Researcher: The target is the chaperone modulatory protein CbpM from Betaproteobacteria: MSRTPSTVVCEAVELIEGDALSVEQLARLCGVAPQWVLARVRDELLSATWRGGVCTFSATTVWRAQQMAAIERQFDADPALAALVADLSEELQRLRAELAYCRARGL

The starting nanobody, numbered sequentially along its chain: QVQLQESGGGLVQAGGSLRLSCVASGRTSAMAVMVWFRQAPGKERKFVAAIHEERIVYAESVKGRFTISRDNAKNTVHLQMNSLKPEDTAVYYCHSLDLLLREEYWGKGTQVTVSS

Co-folded model of the target and the binder:
Amino acid sequence: MSRTPSTVVCEAVELIEGDALSVEQLARLCGVAPQWVLARVRDELLSATWRGGVCTFSATTVWRAQQMAAIERQFDADPALAALVADLSEELQRLRAELAYCRARGL
Amino acid sequence: QVQLQESGGGLVQAGGSLRLSCVASGRTSAMAVMVWFRQAPGKERKFVAAIHEERIVYAESVKGRFTISRDNAKNTVHLQMNSLKPEDTAVYYCHSLDLLLREEYWGKGTQVTVSS
Repeated sequence: MSRTPSTVVCEAVELIEGDALSVEQLARLCGVAPQWVLARVRDELLSATWRGGVCTFSATTVWRAQQMAAIERQFDADPALAALVADLSEELQRLRAELAYCRARGL
Repeated sequence: QVQLQESGGGLVQAGGSLRLSCVASGRTSAMAVMVWFRQAPGKERKFVAAIHEERIVYAESVKGRFTISRDNAKNTVHLQMNSLKPEDTAVYYCHSLDLLLREEYWGKGTQVTVSS
């Protein structure tokens, strides 16, 4: 079923409902096959939302998927290891944001 | 710099057990993930298990048989391998992956041979 255009030009337009991306758009952004995305959703390593029978992804999930794909390529890592590393990267970002907030308030 | 030294490999009969150790010398950050990989002859290096603090992940092929643990006082990571099978035969490598410091290190590996 082809509900979303699969061209490069349509990527920015297909974010029309905020941050909802299709499997094909997410795969393209990550440089992976659509089957890669579906496998990580099946294994509960990526979160998806179903809209009208279509699997969609938020901006937060896009960032996580890009990190996982990069880690898998860079370290030839198993998906479970990539997910652990992605979790740590997300924690690091959160801690850095909290530190920046504390510094702004303390000075 | 971090140096990683594996030990505990050897020859064991199928169904037996081995305990691998990896001692890290040098500074690692709190964001270092410690990983075991293995490489069978003629095959690509494959993930076995990883640990960061209380978070542990295993490759499907070793779940329930292998246990990874960390002794922070000794800066050592262990891999307890039970119910060993001939297909577990490989060189086992310790790996340190530090996202904060953007560093990775590999040990020299330790041979595990499981005979039938």

Modeller: All the structures and binding outcomes here are computational predictions, and none has been measured.

Researcher: The first trial is M31W, in the binder's CDR1. What happens?

Modeller: It is predicted to boost binding greatly. Met31 lies against the target's Leu92, while Trp31 spreads across Glu91, Leu92 and Leu95 on the same helix. The broad ring probably buries more nonpolar surface, outweighing a loss of packing between the binder's Glu104 and the target's Phe75. This design becomes the incumbent, the best so far and the base for further edits.

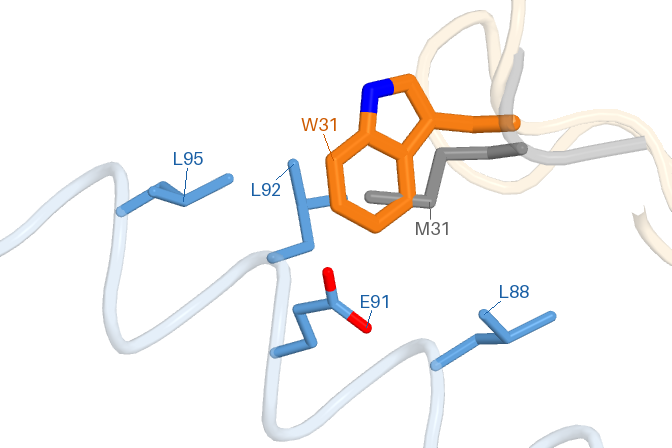
M31W beside target Leu88, Glu91, Leu92 and Leu95, with the old side chain gray, the new one orange and the target's residues blue. Here and below, any dashes link polar atoms that lie close in one sampled model; the description keeps to bonds found in a majority of the models.

Researcher: What about A59N/L99I/E104V, spanning CDR2 and CDR3?

Modeller: Predicted binding is about the same, so the incumbent stays. Ala59 only grazes the target's Asp78, and Asn59 forms a hydrogen bond to it. Ile99 keeps Leu99's contact with target Leu88 but loses Val85, and Val104 gives up a faint touch on Gln74 and Phe75. Gains and losses may cancel, but the edits can't be judged separately.

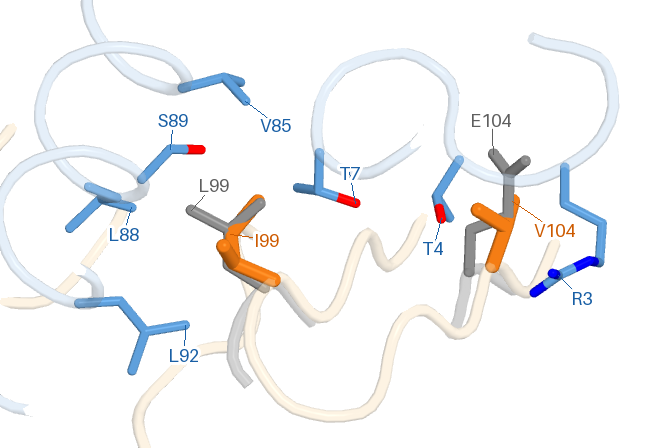
L99I/E104V with target residues including Val85, Leu88, Ser89 and Leu92.

Researcher: How does H52W in CDR2 fare?

Modeller: The modelled interaction gets much weaker, and the edit is dropped. His52 rests on the target's Leu88, but with tryptophan there is no reliable pose from which to read contacts. The site may need histidine's particular size and shape.

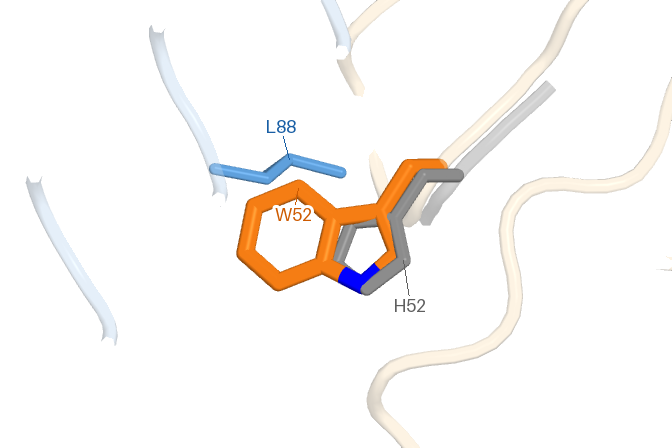
H52W with target Leu88.

Researcher: And H95N, at the base of CDR3?

Modeller: That is expected to reduce affinity, so it isn't kept. The binder's His95 sits against the target's Phe75, whereas Asn95 makes no lasting contact. A strongly polar amide may be a poor neighbour for that aromatic ring.

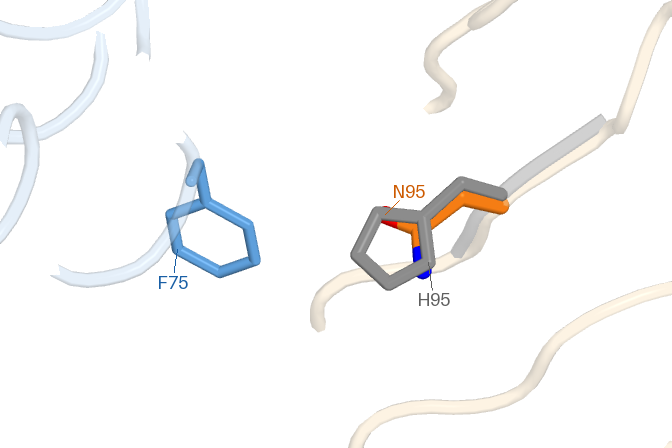
H95N with target Phe75.

Researcher: What does E104Q do, further along CDR3?

Modeller: It is predicted to strengthen binding, and it joins Trp31 in the incumbent. Glutamate and glutamine both just brush the target's Gln74 and Phe75, so contacts don't explain the gain. Removing a negative charge near the target's acidic Asp76 and Asp78 could help. Valine also removed it, without a net gain, though other edits came with it.

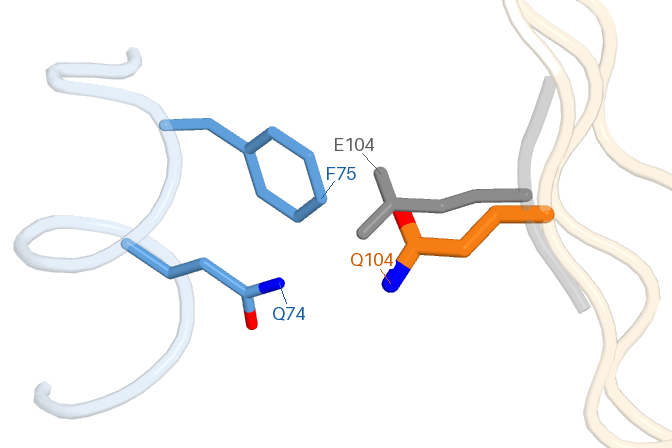
E104Q with target Gln74 and Phe75.

Researcher: Next is L100E, also in CDR3.

Modeller: Expected affinity hardly moves, and Leu100 stays. The leucine packs against the target's Leu92, while Glu100 instead has a backbone hydrogen bond to Arg96. This looks like an even trade of a nonpolar contact for a polar one.

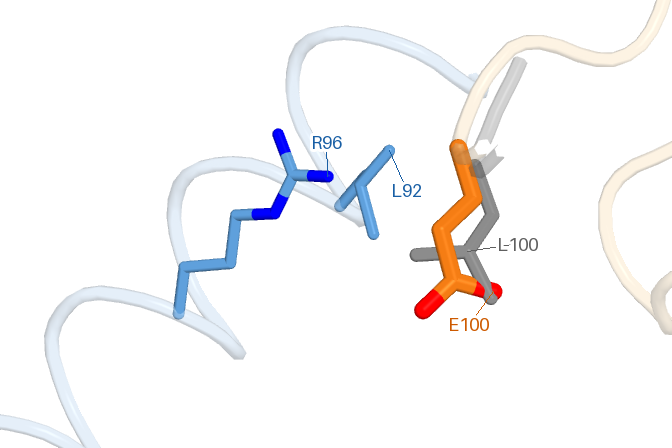
L100E with target Leu92 and Arg96.

Researcher: What comes of Y58F/H95L/R102N, with one edit in CDR2 and two in CDR3?

Modeller: The modelled interaction gets stronger, and all three pass into the incumbent. The binder's Leu95 takes over histidine's contact with target Phe75. Phe58 skims the target's Asp78, as tyrosine did, and now Ala80 too. Neither arginine nor asparagine at 102 holds a contact, and the binder's Leu97 loses target Val85. A nonpolar leucine plausibly suits Phe75, but no single edit can take the credit.

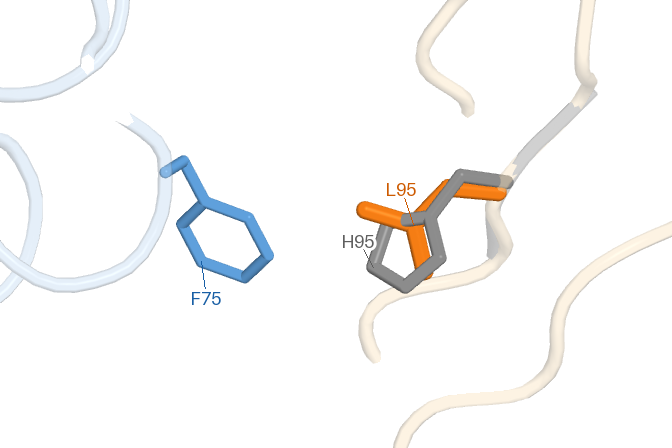
H95L with target Phe75.

Researcher: Does L101F in CDR3 make a difference?

Modeller: Predicted binding is essentially unchanged, so the edit is left out. Neither side chain has a stable contact with the target, which suggests the added ring has nothing to bury itself against.

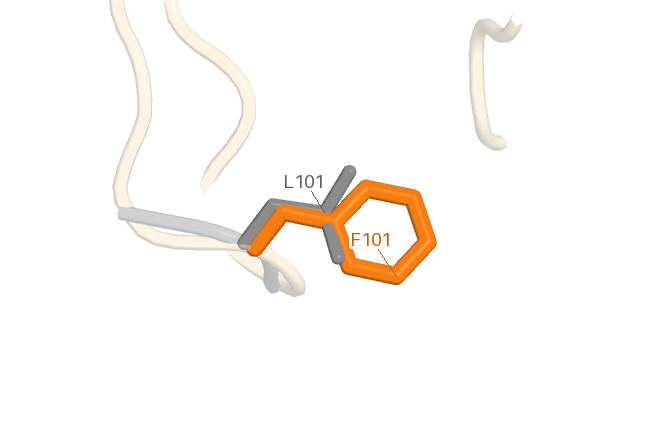
L101F, with no target residue close enough to be drawn.

Researcher: What if L100E is made on this newer incumbent?

Modeller: Again there is no real change in expected affinity, and it isn't kept. Here Leu100 already has the backbone hydrogen bond to the target's Arg96, along with its packing on Leu92. Glu100 retains only the bond, while the binder's Arg55 picks up target Leu88. A backbone bond needs no particular side chain, which may explain the tolerance.

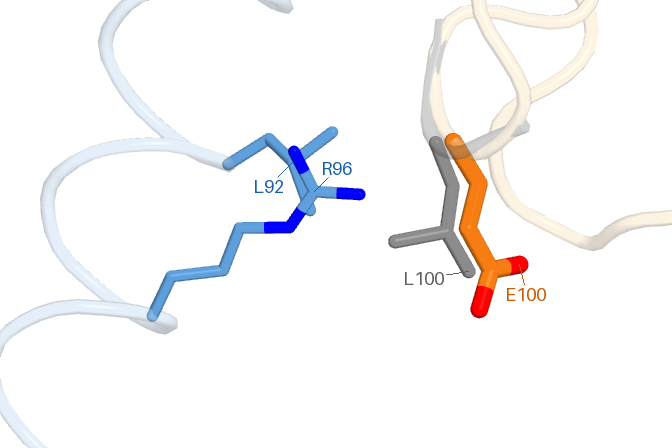
L100E with target Leu92 and Arg96, the old binder laid onto the new pose.

Researcher: How about L99F, next door in CDR3?

Modeller: It is predicted to diminish binding sharply, so the incumbent stands. Phe99 meets the target's Val85 and Leu88 just as leucine does, and the binder's Arg55 gains Leu88. However, the framework's Phe47 loses target Ala77, and its Trp106 loses target Phe75. I infer that the larger, rigid ring fits poorly and shifts the binder away from those distant contacts.

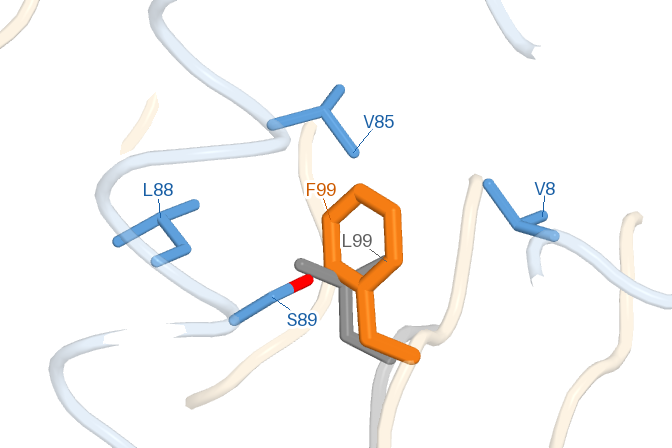
L99F with target Val8, Val85, Leu88 and Ser89, the old binder laid onto the new pose.

Researcher: And L99N at the same position?

Modeller: Asparagine is predicted to weaken binding, though less severely, and is also set aside. Asn99 keeps the target's Val85 and hydrogen-bonds to Ser89, but loses Leu88. The binder's Val33 also gains target Leu84. The new bond apparently doesn't repay the cost of placing a polar group on a hydrophobic patch.

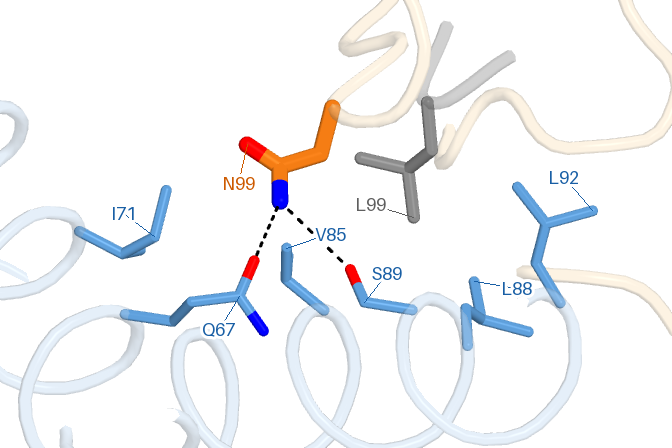
L99N with target residues including Val85, Leu88, Ser89 and Leu92.

Researcher: What is the result of L97I in CDR3?

Modeller: The modelled interaction is about as strong as before, and Leu97 remains. Both isomers lean on the target's Phe75. In the binder's framework, Phe37 gains target Leu81, while Lys46 loses its salt bridge to Asp76, Phe47 its packing on Ala77, and Glu60 its backbone hydrogen bond to Asp78. Keeping an aliphatic side chain against Phe75 may matter more than those contacts with the target's loop.

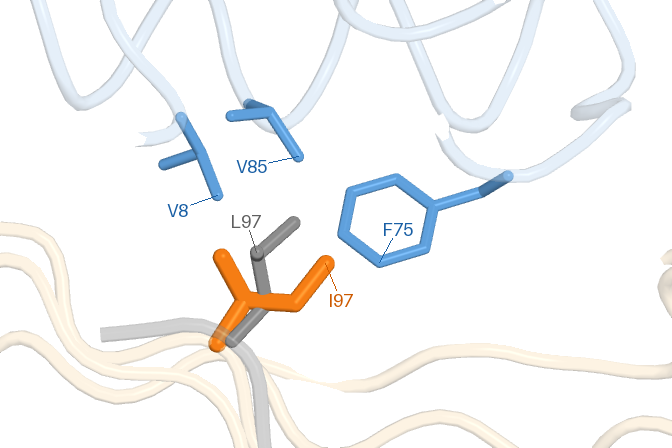
L97I with target Val8, Phe75 and Val85, the old binder laid onto the new pose.

Researcher: Back in CDR1, what does W31F do?

Modeller: It leaves predicted affinity roughly level, so tryptophan stays. In this incumbent, Trp31 covers the target's Leu88, Glu91, Leu92 and Leu95, and Phe31 reaches all but Leu88. Both rings extend beyond the starting methionine's contact, so an aromatic face seems to be what counts.

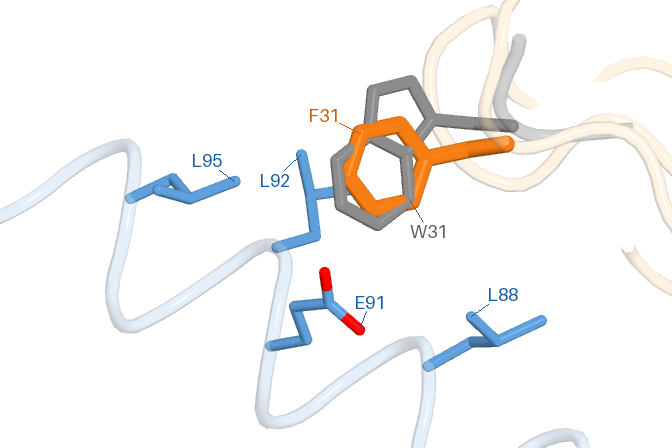
W31F with target Leu88, Glu91, Leu92 and Leu95.

Researcher: What about L100N in CDR3?

Modeller: No appreciable shift in binding is predicted, and the incumbent holds. Asn100 keeps the backbone hydrogen bond to the target's Arg96 and adds a side-chain one, but gives up Leu92. The binder's Arg55 again gains target Leu88. As with glutamate, this position appears to accept polar contact in place of packing.

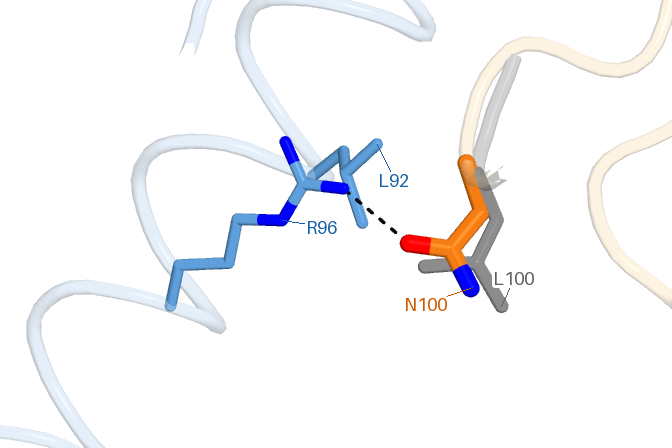
L100N with target Leu92 and Arg96.

Researcher: How does H52V turn out in CDR2?

Modeller: It is expected to reduce affinity substantially, so His52 stays. Val52 touches the target's Leu84 as well as Leu88, but the surrounding interface rearranges. The binder's Arg55 switches its salt bridge from target Glu91 to Asp87, Phe47 loses Ala77, and Val57 loses Ala80, while Leu97 and Leu99 pick up target Val8. With both a larger and a smaller replacement faring badly, histidine probably helps to seat the binder.

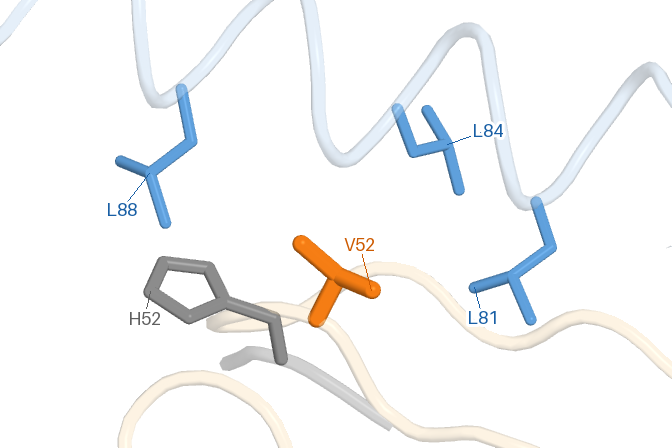
H52V with target Leu81, Leu84 and Leu88, the old binder laid onto the new pose.

Researcher: And F58D, also in CDR2?

Modeller: Predicted binding stays much as it is, and the edit isn't adopted. Phe58 lightly touches the target's Asp78 and Ala80, and Asp58 only Asp78. The position seems too peripheral for even a like charge to matter much.

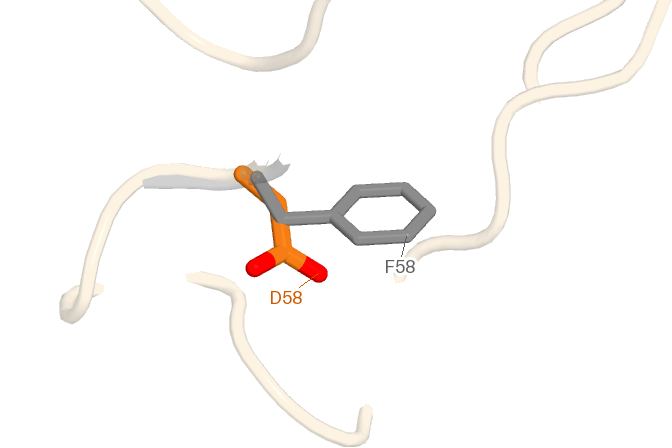
F58D, with no target residue close enough to be drawn.

Researcher: What happens with L95A in the binder's CDR3?

Modeller: The modelled interaction is comparable, so leucine is retained. Ala95 no longer reaches the target's Phe75, but the binder's Leu97 and Leu99 gain target Val8, and Asn102 gains Thr7, which may compensate. Contact from position 95 therefore looks dispensable. Asparagine's earlier penalty may reflect its polarity, although that edit was made on a different incumbent.

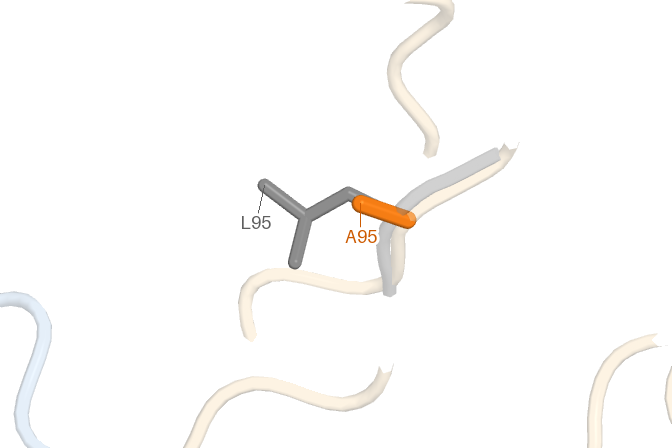
L95A, the old binder laid onto the new pose, with no target residue close enough to be drawn.

Researcher: What does R55K in CDR2 bring?

Modeller: Expected affinity is practically the same, and Arg55 stays. Arginine lies along the target's Leu84 and forms a salt bridge with Glu91. Lysine keeps the packing without the bridge, suggesting that this ion pair contributes little, as is common when water competes for the charges.

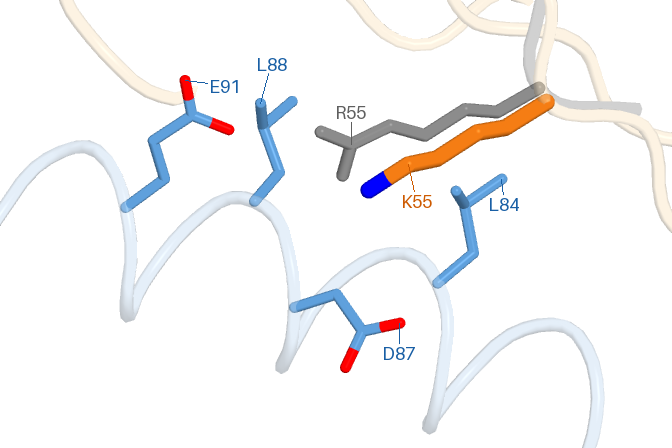
R55K with target Leu84, Asp87, Leu88 and Glu91.

Researcher: And L97G in CDR3?

Modeller: That is predicted to weaken binding drastically, and it is discarded. Leu97 packs against the target's Phe75, but the glycine variant has no dependable pose. Glycine removes the side chain and frees the backbone, and either could unsettle the loop. Since isoleucine is tolerated, the need is probably for aliphatic bulk.

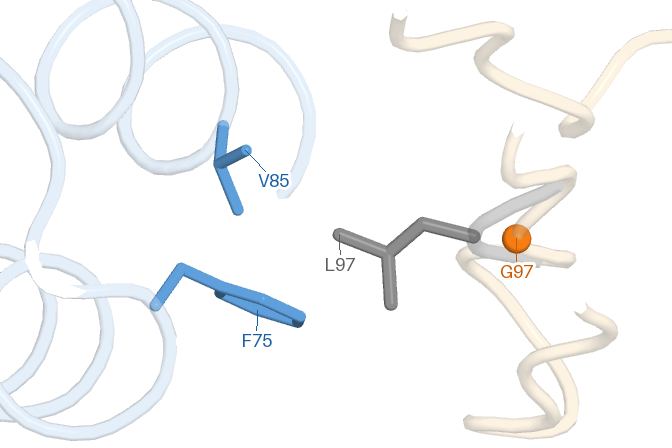
L97G with target Phe75 and Val85, the variant laid onto the earlier design's pose.

Researcher: Which design is best overall?

Modeller: It is the incumbent carrying M31W/Y58F/H95L/R102N/E104Q. Its interface is modelled with confidence, and it is predicted to bind far more strongly than the start. Its sequence is: QVQLQESGGGLVQAGGSLRLSCVASGRTSAWAVMVWFRQAPGKERKFVAAIHEERIVFAESVKGRFTISRDNAKNTVHLQMNSLKPEDTAVYYCLSLDLLLNEQYWGKGTQVTVSS

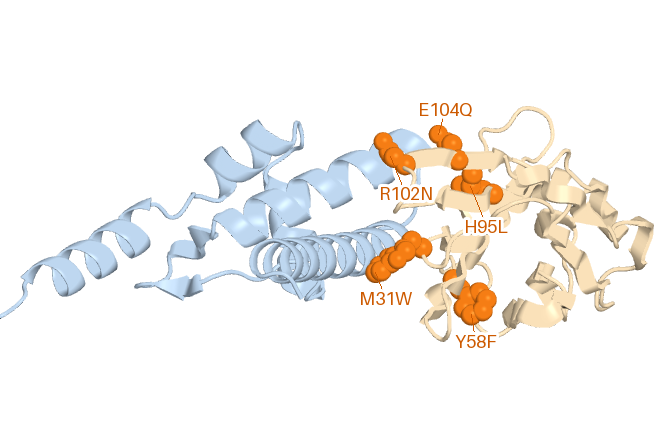
The whole final complex, with the target pale blue, the binder pale orange and the side chains that differ from the start as orange spheres.

Researcher: So what does this target want from a binder?

Modeller: The predictions favor well-fitted, mostly nonpolar cover over the target's Phe75 and the helical face from Leu81 to Leu95. On the binder, that means an aromatic ring at 31 over target Leu92 and Leu95, histidine at 52 against Leu88, leucine at 99 across Val85 and Leu88, and leucine or isoleucine at 97 against Phe75. The binder's Phe37, Leu95 and Trp106 also surround Phe75, while Val35 and Phe47 cover target Leu81, though of these only position 95 was varied, and it accepts alanine. Glutamine is favored over glutamate at 104.

Binder positions 55, 58, 100 and 101 tolerate the replacements tried, and added hydrogen bonds bring no clear predicted gain. The predictions argue against tryptophan or valine at 52, asparagine at 95, glycine at 97, and either a bulky ring or a polar amide at 99.